The target is an O-glycosyl hydrolase from Paenibacillus, possibly a single domain of it.

Target sequence: MAAGGTTYEADKDTTLVNSVVQSTYLDNNPIQYVDFTAMSDASIQWNSIFCALAGTKNVKFKYALERGTRSLDVYVNGTKVTSDAAFNATGSWGIWGEKTIQIPMSNGINTLKLVTTGTEGPNLKSIHVSAQ

Starting nanobody (VHH), numbered sequentially along the chain: QVQLVESGGGLVQAGGSLRLSCAASRSIDNVRFIGWYRQAPGKQRELVADIRSYGETKYADSVKGRFTIARDNAKNTAYLQMNSLKPEDTAVYYCNALYPDSKFENLWGQGTQVTVSS

Computed backbone of the complex, before any changes:
Amino acid sequence: MAAGGTTYEADKDTTLVNSVVQSTYLDNNPIQYVDFTAMSDASIQWNSIFCALAGTKNVKFKYALERGTRSLDVYVNGTKVTSDAAFNATGSWGIWGEKTIQIPMSNGINTLKLVTTGTEGPNLKSIHVSAQ
Amino acid sequence: QVQLVESGGGLVQAGGSLRLSCAASRSIDNVRFIGWYRQAPGKQRELVADIRSYGETKYADSVKGRFTIARDNAKNTAYLQMNSLKPEDTAVYYCNALYPDSKFENLWGQGTQVTVSS
Repeated sequence: MAAGGTTYEADKDTTLVNSVVQSTYLDNNPIQYVDFTAMSDASIQWNSIFCALAGTKNVKFKYALERGTRSLDVYVNGTKVTSDAAFNATGSWGIWGEKTIQIPMSNGINTLKLVTTGTEGPNLKSIHVSAQ
Repeated sequence: QVQLVESGGGLVQAGGSLRLSCAASRSIDNVRFIGWYRQAPGKQRELVADIRSYGETKYADSVKGRFTIARDNAKNTAYLQMNSLKPEDTAVYYCNALYPDSKFENLWGQGTQVTVSS
């Protein structure tokens, strides 16, 4: 893990199921994000999250959600580590907020997968993984 | 191969309205979404609006309150009602859809030009 953590973009080195990359502008800059397109069994997986040491990491999600609360299950290396992680509204699809959860990860390369559990989830721009 | 055909574009004065149609050659009953992107010269395509199989709609902030997306499944058609048009809405508007069996590839129409004069 680099000092200060590492950002992994949702549209780079990820595997998508029932989810698509979409594009928009934020403060006149083009950005990409992932939109879950099914209320169940839609997912994004980052395939190559590197951790120099095993342990609990801070994983900060950059996301947008217009209203309500949507949840995602979190898997690390194929094992569910969090059920129904809640993403509260940011107020608009054009307002990008952050949510951090603590996620145990292994030494070396990890996968991290988010799966919809009854809602379509938030729009996801990136995750930032740092030492706890 | 599913075809998406846009119509309803044209030239309109600022403050005016247009209604775009996207006719699909296949039933839209089970699409993951159907909707609209737009692209102005020199800019990236951006999402304008889409509507999901269960009725949820999404709008770009720049069009919210002015544009309304709807679908008529009996006609395999999505509609974009564009009100209070601004010169900044000038672009080619592309219909975009995703079917569950399309291996997660978006389908795109050929586009229809919307030009809003000041």

All structures and changes in binding described here are computed predictions, not measurements.

## Design 1

R32N+Y54N replaces CDR1's Arg32, which touches target Asn18 and Thr37, and CDR2's Tyr54, which hydrogen-bonds to target Glu120. The pair is predicted to destabilize the complex severely. No reliable binding mode emerges, perhaps because asparagine is too short at one or both sites.

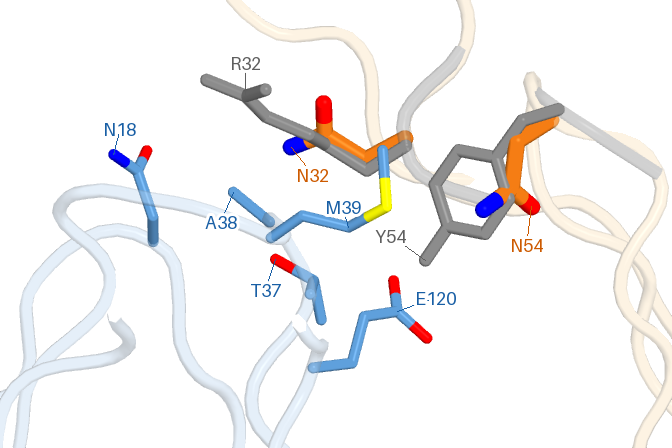
R32N+Y54N overlaid on the parent's pose near target Asn18, Thr37 and Glu120, with old side chains gray, new ones orange and target residues blue. In every panel, a dashed line is a polar contact in that particular model; the text counts only contacts that most of the models share.

## Design 2

S53G+F104T+N106Q changes Ser53 in CDR2 and Phe104 in CDR3, neither in steady contact with the target, and CDR3's Asn106, which grazes target Val20. Binding is predicted to get a large boost, and this becomes the parent sequence.

Thr104 rests against target Leu16, while Gln106 lies on Val20 and hydrogen-bonds to the Val21 backbone. Gly53 makes no lasting contact, and Arg32 loses its bond to target Asn18. CDR3's closer fit to this strand probably explains the gain, though the replacements cannot be credited separately.

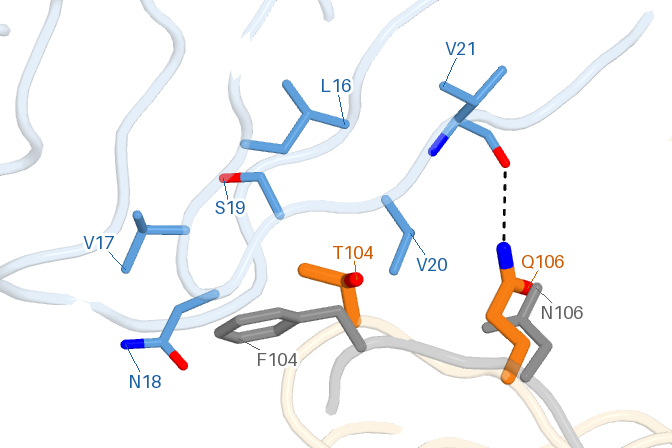
F104T and N106Q beside target Leu16 through Val21.

## Design 3

F33P+D50Y+K103Y alters CDR1's Phe33, seated on target Val20 and Thr37, CDR2's Asp50, near the like-charged target Asp35, and CDR3's Lys103, which brushes target Asn18. The set is predicted to diminish binding sharply, and the binder cannot be placed with confidence. Any relief of charge repulsion may be outweighed by losing the Phe33 ring or crowding in tyrosines.

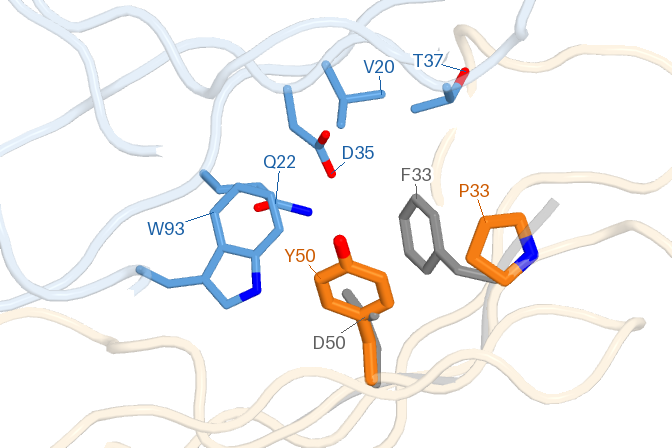
F33P and D50Y overlaid on the parent's pose near target Val20, Asp35 and Thr37.

## Design 4

R32S+F33L changes both CDR1 residues lying against target Thr37, with Phe33 also covering Val20. It is predicted to destabilize the complex. Both new side chains only skim the target, and framework Tyr37 loses its bond to the target Ser23 backbone, although Arg52 gains one to the Phe36 backbone. The smaller residues seem to leave this patch underfilled.

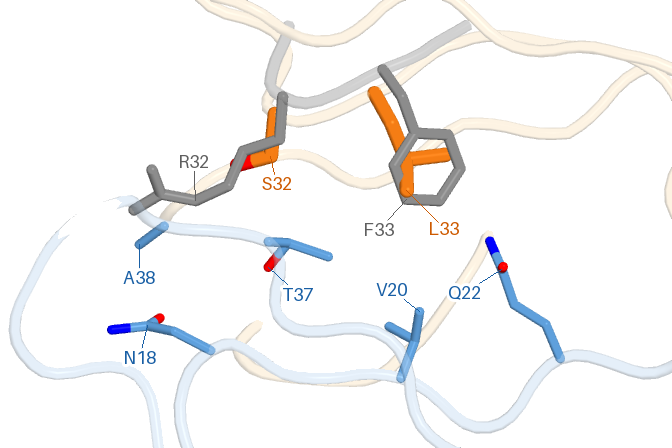
R32S+F33L near target Val20, Gln22 and Thr37.

## Design 5

In R32N+K58H, Arg32 starts against target Thr37, while CDR2's Lys58 has a salt bridge to target Asp35, a hydrogen bond to Asn123 and contact with Trp93. The pair is predicted to diminish binding greatly, with no dependable pose. Shorter, mostly neutral histidine probably cannot sustain the salt bridge, though Asn32 may share the blame.

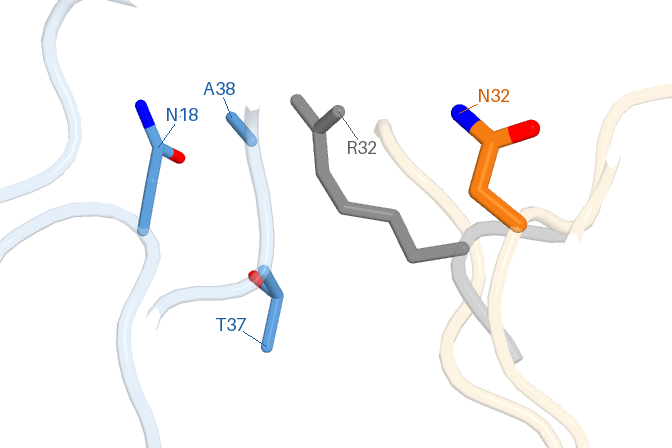
R32N overlaid on the parent's pose beside target Asn18, Thr37 and Ala38.

## Design 6

F33Y+Y59R+T104R replaces Phe33, on target Val20 and Thr37, CDR2's Tyr59, at the edge of target Trp93, and Thr104, on target Leu16. Together they are predicted to destabilize the complex markedly.

Tyr33 and Arg59 retain the old contacts, Arg104 adds target Val17 and a bond to the Leu16 backbone, and Tyr54 regains its bond to target Glu120. However, Tyr37 loses its bond to target Ser23, and Leu98 its fit against Val20. Local gains may come at the cost of the overall seating.

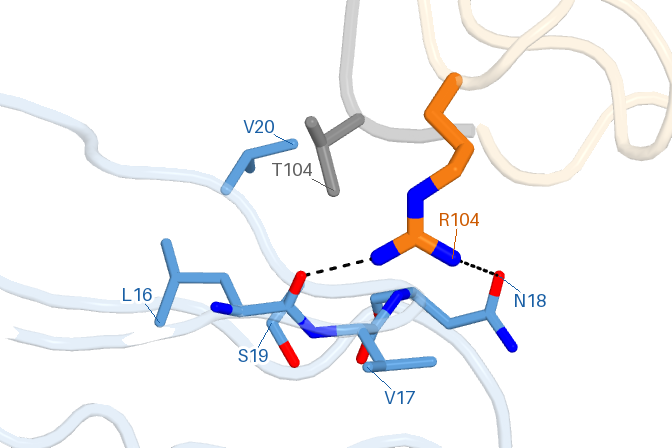
T104R beside target Leu16 and Val17.

## Design 7

Y54Q+T104W exchanges Tyr54, resting in this parent on target Met39, and Thr104, on target Leu16. This is predicted to diminish binding. Gln54 scarcely reaches Met39, and Trp104 glances off target Leu16, Val17, Ser19 and Val20. Position 54 may need a ring, while tryptophan may be too bulky to settle at 104.

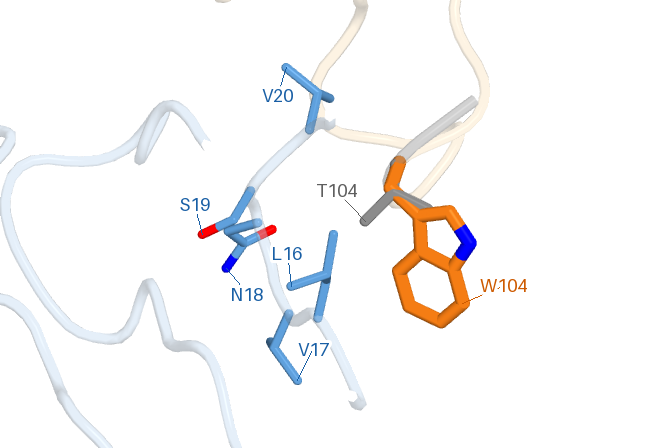
T104W along target Leu16 through Val20.

## Design 8

R32F+T57P changes Arg32, against target Thr37, and CDR2's Thr57, which has no steady target contact. The complex is predicted to be strongly destabilized. Phe32 spreads over target Asn18, Thr37 and Ala38, but binder Glu56 loses its salt bridge to target Arg70. Proline may distort the neighboring backbone, so the result does not rule out phenylalanine alone.

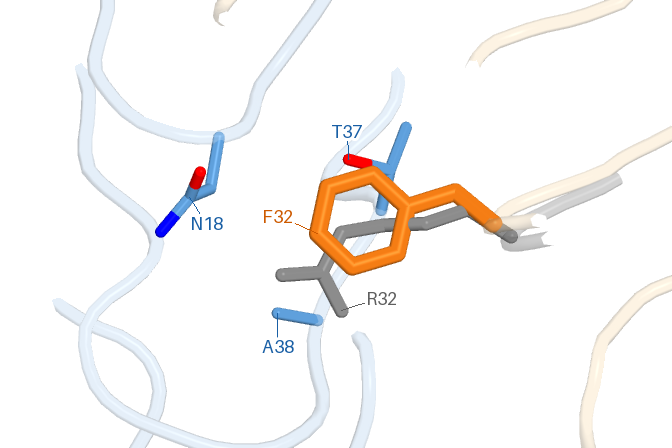
R32F beside target Asn18, Thr37 and Ala38.

## Design 9

R32A+T104G trims the side chains touching target Thr37 and Leu16, respectively. Binding is predicted to diminish. Ala32 retains only a faint contact with Thr37, and Gly104 leaves Leu16 and just brushes target Val20. Lost surface contact is the likely cost.

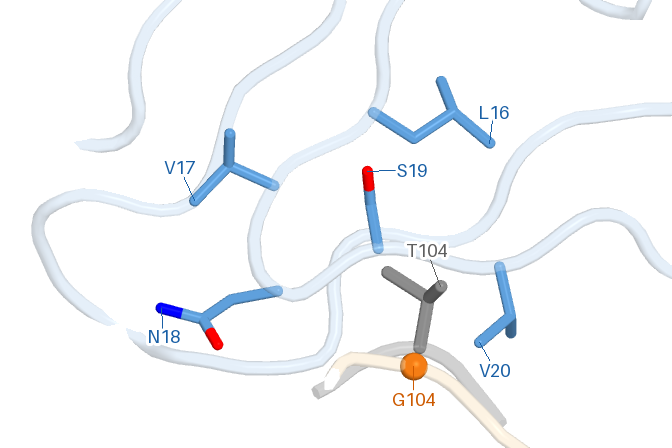
T104G near target Leu16 through Val20.

## Design 10

K58R+L98V replaces Lys58, which engages target Asp35, Trp93 and Asn123, and CDR3's Leu98, which lies on target Val20 and Thr37. The pair is predicted to stabilize the complex and is carried forward as the parent sequence.

Arg58 keeps all of lysine's partners, Val98 touches the target more lightly, and Arg52 gains a hydrogen bond to the target Phe36 backbone. Arginine's flat, charged tip may better suit a site combining an acid, an amide and an aromatic ring, though valine could also contribute.

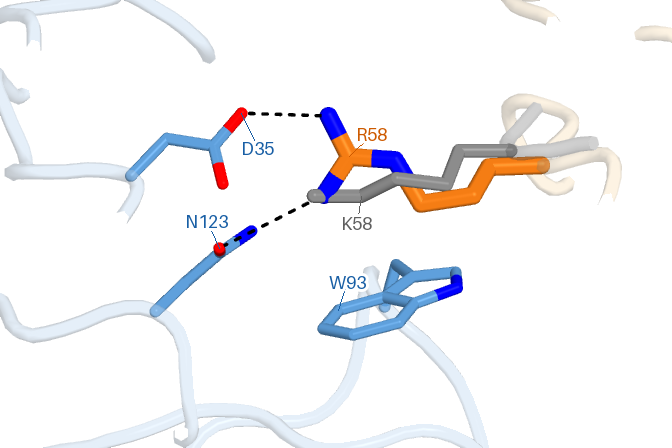
K58R among target Asp35, Trp93 and Asn123.

## Design 11

F33D+Y54K puts charges in place of Phe33, on target Val20 and Thr37, and Tyr54, which now touches target Met39 and hydrogen-bonds to Glu120. A steep drop in binding is predicted, and no trustworthy pose is found. Burying aspartate against valine is probably costly, and lysine removes the ring from Met39.

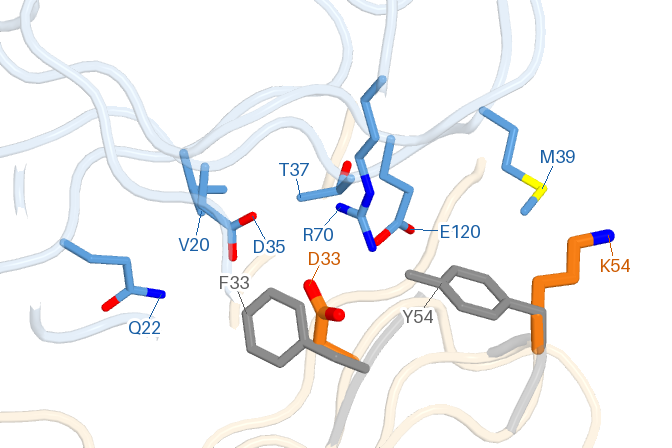
F33D+Y54K overlaid on the parent's pose near target Val20, Thr37, Met39 and Glu120.

## Design 12

R32H+K103S+Q106D alters Arg32, now against target Thr37 and Ala38, Lys103, grazing target Asn18, and Gln106, which touches target Val20 and bonds to the Val21 backbone. The set is predicted to destabilize the complex greatly.

His32 adds a bond to the target Thr37 backbone, but Ser103 loses contact and Arg52 drops its bond to target Phe36. Asp106 still touches Val20 but loses the Val21 bond, plausibly because it is shorter and lacks a side-chain hydrogen-bond donor.

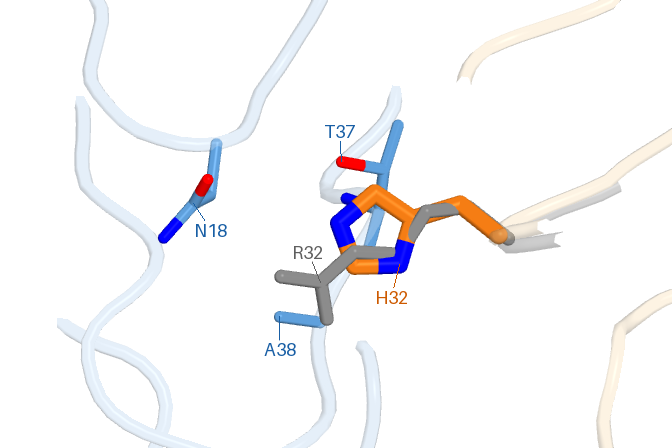
R32H beside target Asn18, Thr37 and Ala38.

## Design 13

F33H+N96L changes Phe33, over target Val20 and Thr37, and Asn96 at the base of CDR3, which has no stable target contact. It is predicted to diminish binding substantially. His33 keeps only Thr37, and Leu96 grazes target Gln22. Framework Gln44 and Arg45 lose hydrogen bonds to target Ser23, Thr24 and Ile31, suggesting that changes here disturb the wider interface.

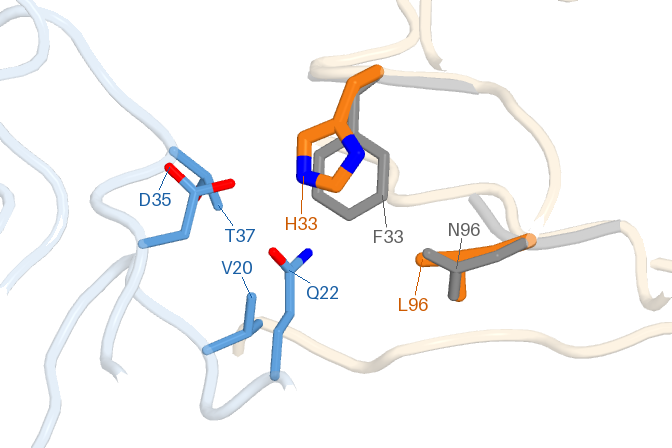
F33H+N96L near target Val20, Gln22 and Thr37.

## Design 14

F33I+V98G replaces Phe33, firmly on target Val20 and Thr37, and Val98, lightly on the same pair. The complex is predicted to be heavily destabilized, with no convincing binding mode. Shrinking both residues probably leaves this patch too bare.

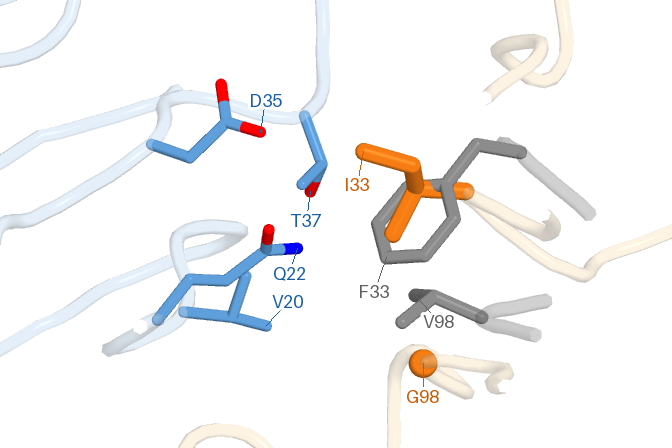
F33I+V98G overlaid or viewed at the site of target Val20, Gln22, Asp35 and Thr37.

## Design 15

R32K+R58K swaps in lysine for Arg32, on target Thr37 and Ala38, and Arg58, at target Asp35, Trp93 and Asn123. This is predicted to diminish binding sharply. Lys32 trades Ala38 for a bond to the Thr37 backbone, and Lys58 keeps every partner. The contacts do not explain so large a loss, but positive charge alone appears insufficient at one or both sites.

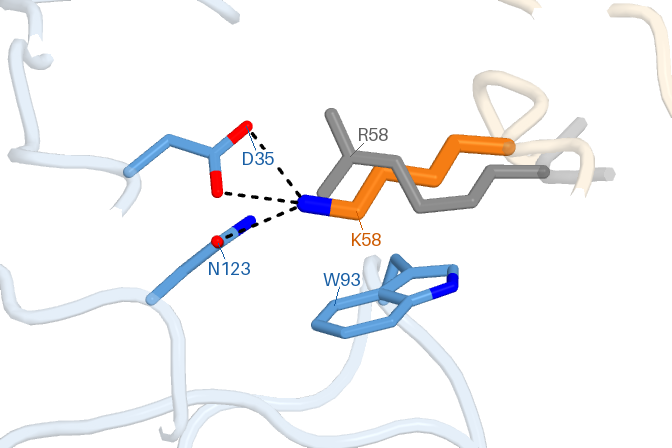
R58K among target Asp35, Trp93 and Asn123.

## Design 16

R52Y+N96Q changes CDR2's Arg52, which forms salt bridges with target Asp35 and Glu120 and bonds to the Phe36 backbone, along with Asn96, which has no steady contact. The pair is predicted to destabilize the complex severely, leaving the pose uncertain. Neutral tyrosine would leave both acids without this counter-charge, near the binder's own Asp50 and Glu56.

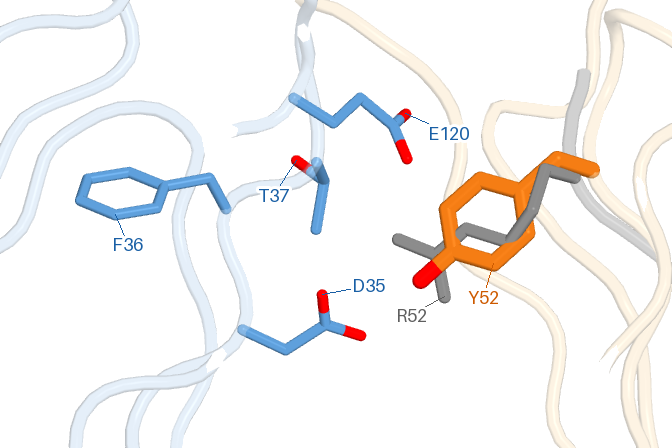
R52Y overlaid on the parent's pose near target Asp35, Phe36 and Glu120.

## Design 17

R32H+R52Y replaces Arg32, on target Thr37 and Ala38, and Arg52, bridging target Asp35 and Glu120. Binding is predicted to fall steeply, again without a credible pose. His32 allowed a defined pose in design 12, so the lost salt bridges are the likelier cause.

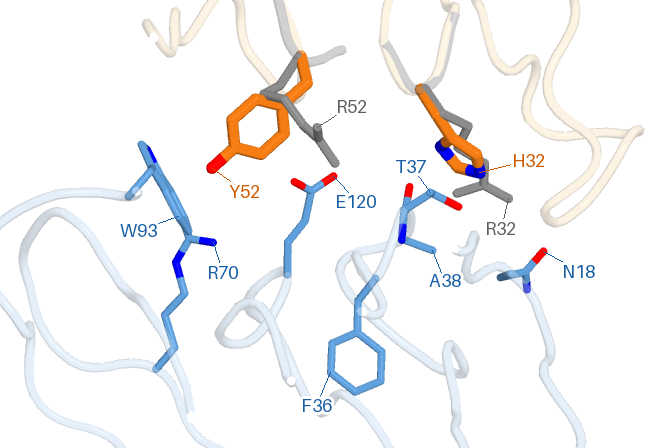
R32H+R52Y overlaid on the parent's pose near target Phe36, Thr37, Ala38 and Glu120.

## Design 18

Y54F+K103Q removes the hydroxyl from Tyr54, which touches target Met39 and bonds to Glu120, and the charge from Lys103, which grazes target Asn18. It is predicted to boost binding and becomes the parent sequence.

Phe54 stays on Met39 but leaves Glu120, and Gln103 hydrogen-bonds to the target Asn18 backbone. Binder Glu56 now sits near the like-charged target Glu120. The ring at 54 seems to matter more than its hydroxyl, although the gain could come from either replacement.

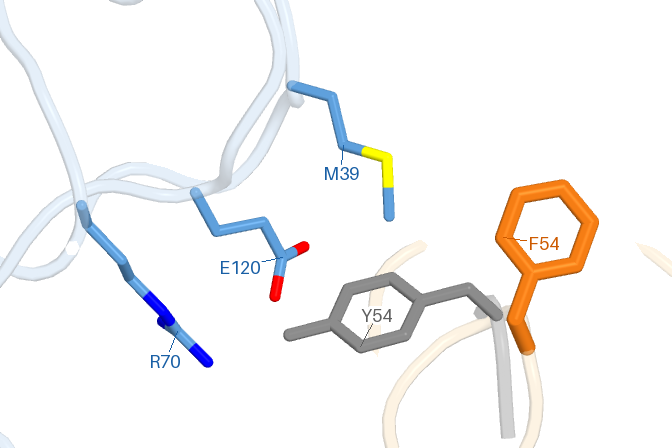
Y54F near target Met39, Arg70 and Glu120.

## What the predictions favor

Design 18 is the best overall, carrying S53G+Y54F+K58R+L98V+K103Q+F104T+N106Q. It has a confidently modelled interface and is predicted to bind far better than the starting nanobody.

Final sequence: QVQLVESGGGLVQAGGSLRLSCAASRSIDNVRFIGWYRQAPGKQRELVADIRGFGETRYADSVKGRFTIARDNAKNTAYLQMNSLKPEDTAVYYCNAVYPDSQTEQLWGQGTQVTVSS

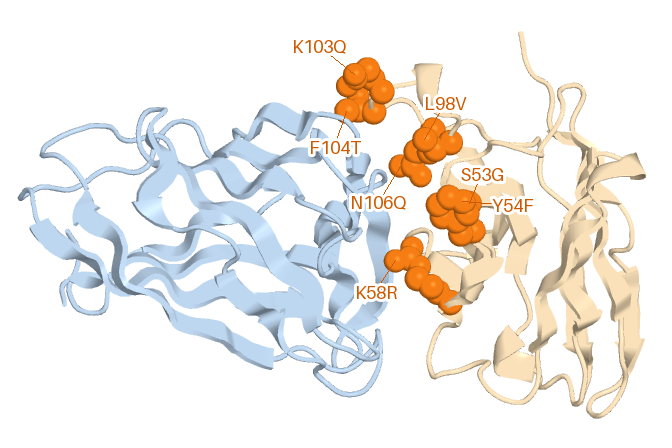
The final complex, with the target pale blue, the binder pale orange and side chains that differ from the start as orange spheres.

Because replacements always came in groups, each positional preference is an inference. In CDR2, the predictions favor arginine at 52 for target Asp35 and Glu120, arginine at 58 for target Asp35, Trp93, Asn123 and Gln22, and an aromatic ring at 54 against target Met39. In CDR1, they favor keeping Arg32 and Phe33 over target Thr37 and Val20, since every design that changed either fared worse. In CDR3, they favor valine at 98, compact threonine at 104 against target Leu16, and glutamines at 103 and 106 to reach the target backbone at Asn18 and Val21.

The unchanged framework also carries the modelled interface. Binder Tyr37 and residues 43 to 47 lie along target Gln22 to Tyr25 and Pro30 to Gln32, and Lys64 pairs with target Glu66. The predictions argue against disturbing those contacts or the salt bridge from binder Glu56 to target Arg70, removing the charge at 52 or 58, placing polar residues over target Val20 at position 33, and using glycine or very large side chains at 104.